# Side-chain changes in a nanobody designed against thioredoxin

Target, bacterial thioredoxin: MAENSATVAVTDDSFNQDVLSSSTPVLVDFWATWCGPCKMVAPVLEEIASEKAGDLKVAKIDVDANPATARDFQVVSIPTLILFKDGQPVKRIVGAKGKAALLREIADDLG

Starting nanobody (numbered sequentially along the chain): DVQLQASGGGSVQAGGSLRLSCVASQNLDDFLSMGWYRQVPGSQRERVALILARFTVYAGSVEGRFTISRDNAKNSIYLQMNNLKPEDSAVYYCRAGDFRSYWGQGTQVTVSS

Modelled complex:
């Protein structure tokens, strides 16, 4: 990911440290370069990551480059977002959604 | 219906060890995650250790002292707890599932100075 981005790129090798071991909830975007709807979600995720800094971490993982993690969490379509809290997947959001919809989906989990 | 049976709690002196066991009513491969949580009265359950897919995750306060493991042939997960400290005293619960949680009955661990 670009260094000026509020979202964090993660990989099969960094997922445990960057997502599962995080003390902050992590919303993980499973995406690929061929995925048109994923491109529509990307700017929404940058806004959320910037606005919720300190309370929510937003990570992105390219499923073509990192197929093991997509397999681990049974991601069969993209975009898929999974919210992790204390290493536990607590919410799965399938498909492209707008900012307000995404925030509503995760609100109860961001105490 | 998933049933989880936890056992192995007890009382030990600080510096001692205990091994908790949790037997599931079905194959562990049916679950995305499995692990151990603990709770002291008046607090929320906190994650201690979990196996999530190919990952193993520990609370920072127990890392290096506790080891989670699984035995698929026995449908069991274990928590080996070494160098126990009084602050490890709690009711320990095993958990399995995916986005839905199934919980075992708690087993008390008490560590005295």
């Amino acid at each position: 990911m670009a260094e000026n981005s509020a979202t964090v790129a993660v990989t099969d090798d960094s997922f445990n440290q960057d997502v599962l071991s995080s003390s902050t909830p992590v919303l993980v975007d499973f995406w690929a370069t061929w995925c048109g709807p994923c491109k529509m979600v990307a700017p929404v995720l940058e806004e959320i990551a910037s606005e919720k800094a300190g309370d929510l971490k937003v990570a992105k993982i390219d499923v073509d480059a990192n197929p093991a993690t997509a397999r681990d969490f049974q991601v069969v379509s993209i975009p898929t977002l999974i919210l992790f809290k204390d290493g536990q997947p607590v919410k799965r959001i399938v498909g492209a959604k707008g900012k307000a919809a995404l925030l509503r989906e995760i609100a109860d989990d961001l105490g | 219906d998933v049933q989880l049976q936890a056992s192995g709690g007890g009382s030990v002196q600080a510096g001692g060890s205990l091994r908790l066991s949790c037997v599931a009513s079905q194959n562990l491969d049916d679950f995305l995650s499995m692990g151990w949580y603990r709770q002291v009265p008046g607090s929320q359950r906190e994650r201690v250790a979990l196996i999530l897919a190919r990952f193993t995750v520990y609370a920072g306060s127990v890392e290096g002292r506790f080891t989670i493991s699984r035995d698929n042939a026995k449908n069991s997960i274990y928590l080996q707890m070494n160098n126990l400290k009084p602050e490890d005293s709690a009711v320990y619960y095993c958990r399995a599932g995916d986005f839905r949680s199934y919980w075992g009955q708690g087993t008390q661990v008490t560590v005295s100075s």

Nothing was measured in the laboratory; all structures and effects on binding are a model's predictions.

## 1. L32S + F55R

The variant L32S + F55R had lower predicted affinity than the starting design. Binder L32, in CDR1, had rested against target F73, while binder F55, in CDR2, had touched target F15, N16, L20 and F73. The variant could not be placed reliably on the target. Polar side chains may have suited this largely hydrophobic patch poorly, but the two effects could not be separated.

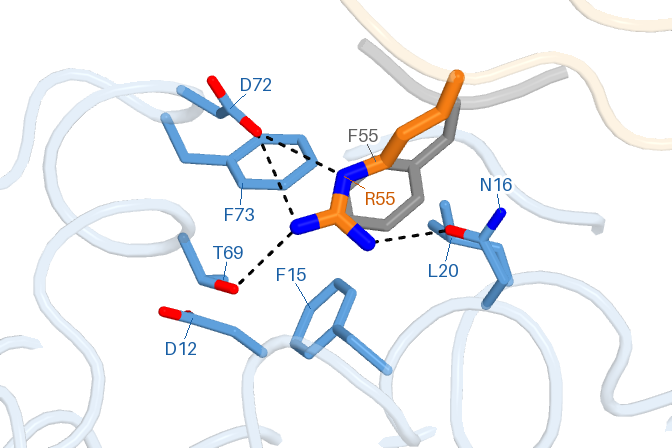
F55R near target F15, N16, L20 and F73, with the old side chain gray, the new one orange and target residues blue. Throughout, dashed lines are the polar contacts of just the one model drawn; the description keeps to bonds found in a majority of the models.

## 2. L32T + R54S

With L32T + R54S, predicted affinity was much lower. Binder R54, in CDR2, had formed salt bridges with target D12 and D72 and hydrogen bonds to T69 and the D12 backbone. Serine lacks the length and charge to do the same, and threonine offers target F73 less nonpolar surface than leucine. No dependable complex emerged, and either change could have been responsible.

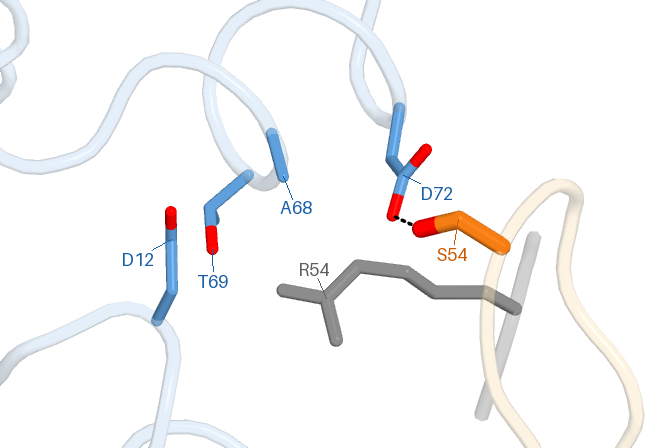
R54S with target D12, A68, T69 and D72.

## 3. F55Q

F55Q gave higher predicted affinity and became the best design so far. Glutamine gave up the ring's contacts with target F15 and F73, stayed against N16 and L20, and added a hydrogen bond to N16. Binder L32 now also reached target Q74, and binder L50 reached G87. The new polar pairing may have outweighed the losses, which included binder R54's hydrogen bonds to target D12 and T69 and binder L52's contact with P89.

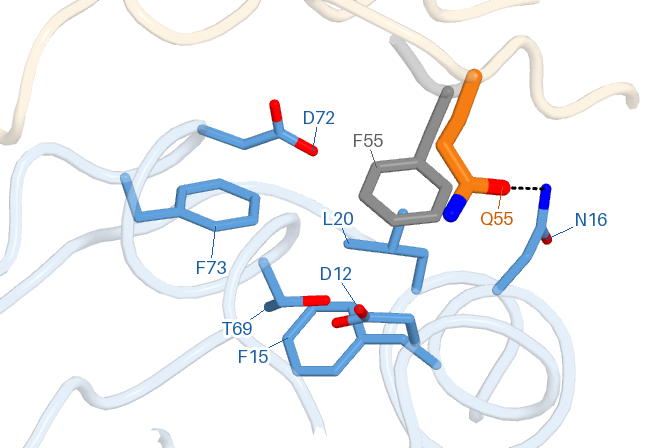
F55Q beside target F15, N16, L20 and F73.

## 4. Q55Y

Predicted affinity was lower for Q55Y, so glutamine stayed. Tyrosine lay against target F15, N16 and L20 and hydrogen-bonded to T69, but lost the bond to N16. Like phenylalanine, it fared worse despite reaching F15, suggesting that pairing with N16 mattered more than aromatic bulk.

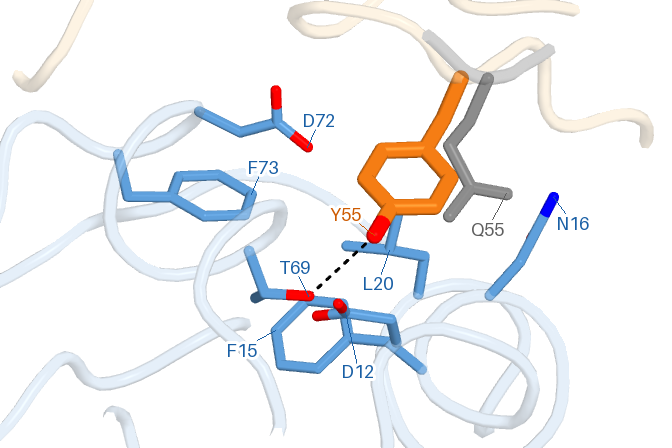
Q55Y among target F15, N16, L20 and T69.

## 5. S33Y

S33Y led to much lower predicted affinity. Binder S33, in CDR1, had hydrogen-bonded to Q88 on a target strand. Tyrosine carries its hydroxyl on a large ring, which probably did not fit there, although the modelled complex was too uncertain to show a clash.

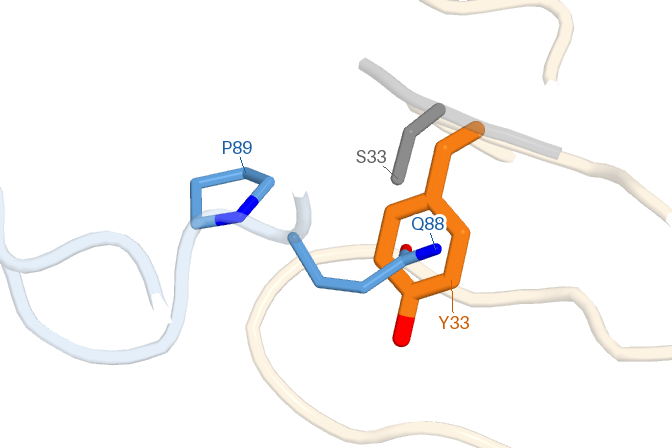
S33Y next to target Q88 and P89.

## 6. R54H + V57S

For R54H + V57S, predicted affinity was lower. Histidine replaced the salt bridge to target D72 with hydrogen bonds to R71 and D72. Serine, also in CDR2, exchanged valine's packing against target L20 and S21 for hydrogen bonds to N16 and S21, and binder Q55 lost its own bond to N16. The new bonds apparently did not repay the lost charge pairing and nonpolar contact, though neither change was tested alone.

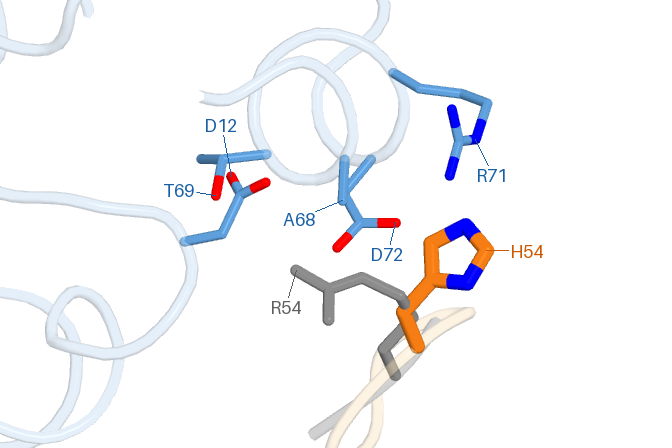
R54H near target T69, R71 and D72.

## 7. F99V

Predicted affinity was far lower with F99V. The ring of binder F99, in CDR3, had covered target I82 and the strand from P89 to R92. Valine is also hydrophobic but was probably too small to span this surface, and the variant found no reliable position on the target.

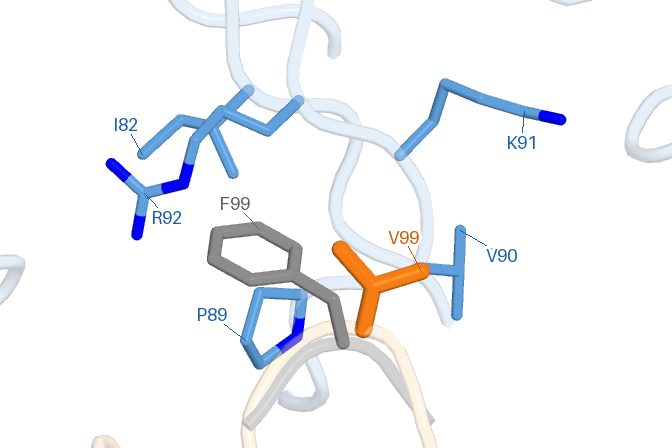
F99V with target I82 and P89 to R92.

## 8. G97T

Adding G97T resulted in higher predicted affinity, and the change was carried forward. Binder G97, in CDR3, had made no consistent contact. Threonine hydrogen-bonded to target Q88 and sat against Q88 and P89, while binder R95 lost its bond to Q88. A side chain bearing both a hydroxyl and a methyl group seemed well matched to an amide beside a proline ring.

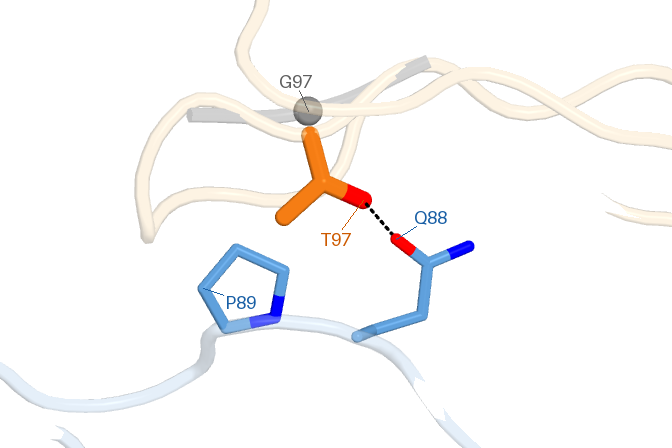
G97T beside target Q88 and P89.

## 9. D98N

D98N left predicted affinity essentially unchanged and was not kept. Neither residue at this CDR3 position engaged the target steadily, which may explain why removing the charge mattered little. Binder V57 gained a contact with target S21, without evident benefit.

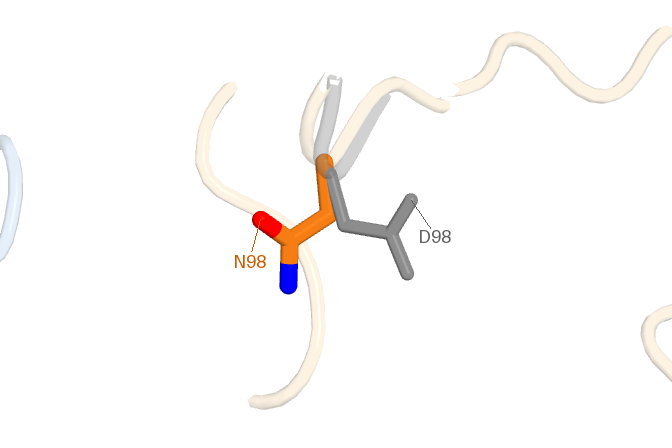
D98N, with no target residue close enough to be drawn.

## 10. S33T + L52A

S33T + L52A had much higher predicted affinity and became the best design so far. Threonine preserved the hydrogen bond to target Q88 and added packing against P89. In CDR2, alanine only grazed target F73, where leucine had contacted both L20 and F73. Binder framework residue Y37 also gained a hydrogen bond to target D86. Trimming the leucine may have let the nanobody settle differently, but this comparison could not divide the credit.

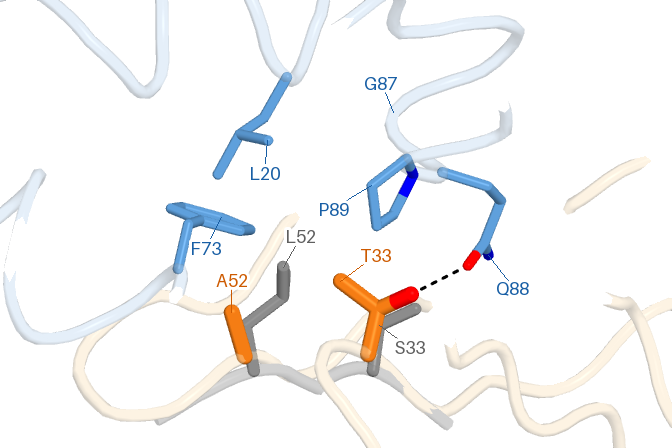
S33T + L52A with target L20, F73, Q88 and P89.

## 11. L32P + T97I

Much lower predicted affinity followed L32P + T97I. Binder L32 had been touching target F73, Q74 and P89, and proline would shorten its reach and constrain the CDR1 backbone. Isoleucine could not reproduce binder T97's hydrogen bond to target Q88. With no trustworthy complex to inspect, either explanation remained possible.

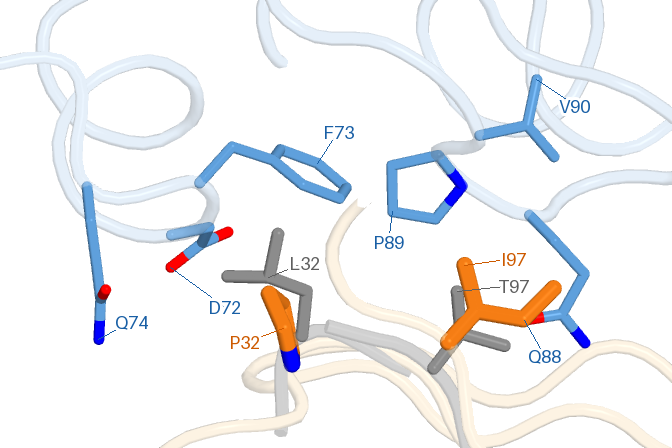
L32P + T97I near target F73, Q74, Q88 and P89.

## 12. T33S + Q55F

T33S + Q55F restored two starting residues and had lower predicted affinity. Serine still bonded to target Q88 and touched P89. Phenylalanine regained target F15 and F73 but lost the hydrogen bond to N16, while binder R54 recovered its bonds to target T69 and the D12 backbone. The result agreed with the earlier preference for glutamine, although the serine could also have accounted for it.

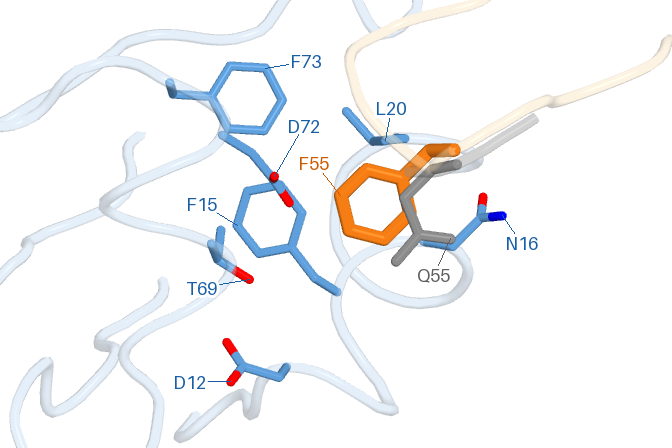
Q55F beside target F15, N16, L20 and F73.

## 13. T33N

With T33N, predicted affinity was much lower. Asparagine stayed against target P89 but hydrogen-bonded to the backbone of G87 instead of to Q88. Binder Y37 lost its bond to Q88 as well. Polarity alone therefore seemed insufficient, and the position appeared to need a short side chain presenting a hydroxyl to Q88.

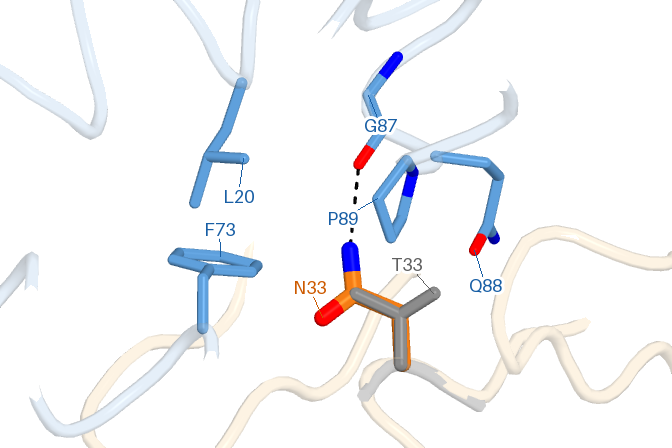
T33N with target G87, Q88 and P89.

## 14. L50V

L50V produced far lower predicted affinity. Binder L50, in CDR2, had rested on G87 in a target loop, whereas the shorter valine only brushed D86, G87 and Q88. Binder Y37 lost its hydrogen bond to target D86, binder R47 its salt bridge to D86, and binder F99 its backbone hydrogen bond with target P89. Leucine's reach may have seated the loop so that these surrounding bonds could form.

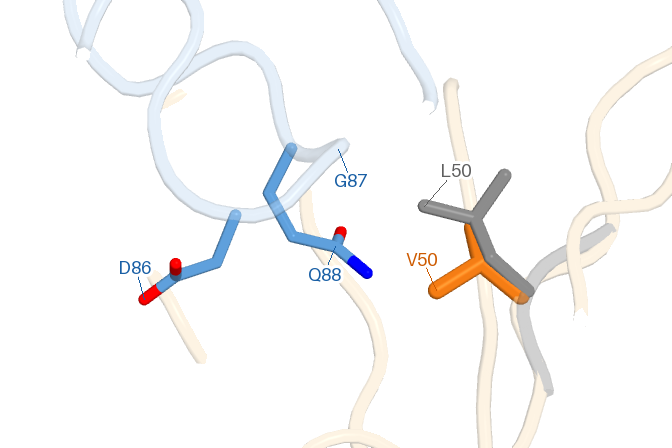
L50V near target D86, G87 and Q88.

## 15. T97Y + F99G

Predicted affinity was much lower for T97Y + F99G, and the binding geometry was uncertain. Glycine removed the ring that had covered target I82 and P89 to R92, while tyrosine put a bulky group where threonine had met target Q88 and P89. The result was consistent with F99V, but crowding by the tyrosine could also have contributed.

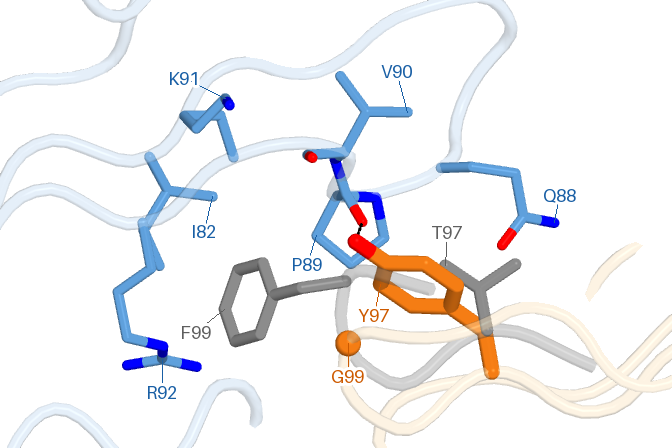
T97Y + F99G with target I82 and Q88 to R92.

## 16. T33S

On its own, T33S gave lower predicted affinity, so threonine was retained. Serine kept the hydrogen bond to target Q88 but no longer touched P89; new contacts of binder A52 with target F73 and binder T97 with Q88 did not compensate. This isolated a benefit of threonine's methyl group. Closer packing on P89 was a plausible cause, though not a certain one, since serine had touched P89 in variant 12.

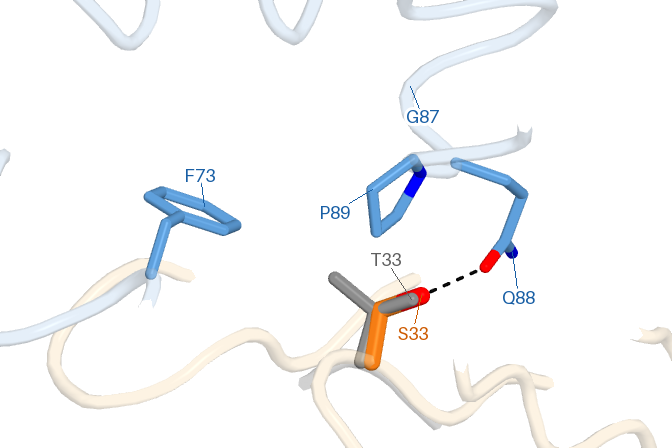
T33S beside target G87, Q88 and P89.

## Final design and target preferences

The best design was variant 10, carrying S33T + L52A + F55Q + G97T. Its predicted affinity was much higher than that of the starting design, and its interface was modelled with confidence.

Final sequence: DVQLQASGGGSVQAGGSLRLSCVASQNLDDFLTMGWYRQVPGSQRERVALIAARQTVYAGSVEGRFTISRDNAKNSIYLQMNNLKPEDSAVYYCRATDFRSYWGQGTQVTVSS

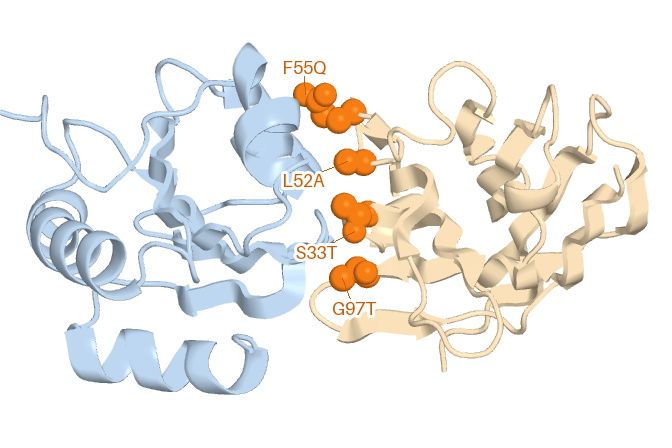
The final complex, with the target pale blue, the binder pale orange and the side chains that differ from the start as orange spheres.

Along the target's strand and adjoining loop, the predictions favored a large aromatic side chain at binder position 99, covering target I82 and P89 to R92. They favored threonine at binder positions 33 and 97, each offering a hydrogen bond to target Q88 and packing against P89. Leucine at binder position 50 sat on target G87, while framework Y37 and R47 bonded to target D86.

On the target's helices, the predictions favored glutamine over aromatic residues at binder position 55, where it paired with target N16. The best design also kept binder R54 opposite target D72, binder L32 on target F73 and binder V57 on target L20, and had a small alanine at position 52. Support for these four was less direct, because each was changed only alongside another position.

The predictions argued against shrinking binder F99 or L50, and against tyrosine or asparagine at position 33. Extra hydrogen bonds were no sure gain when they came at the cost of a salt bridge and nonpolar packing, and removing the charge at position 98 made little difference.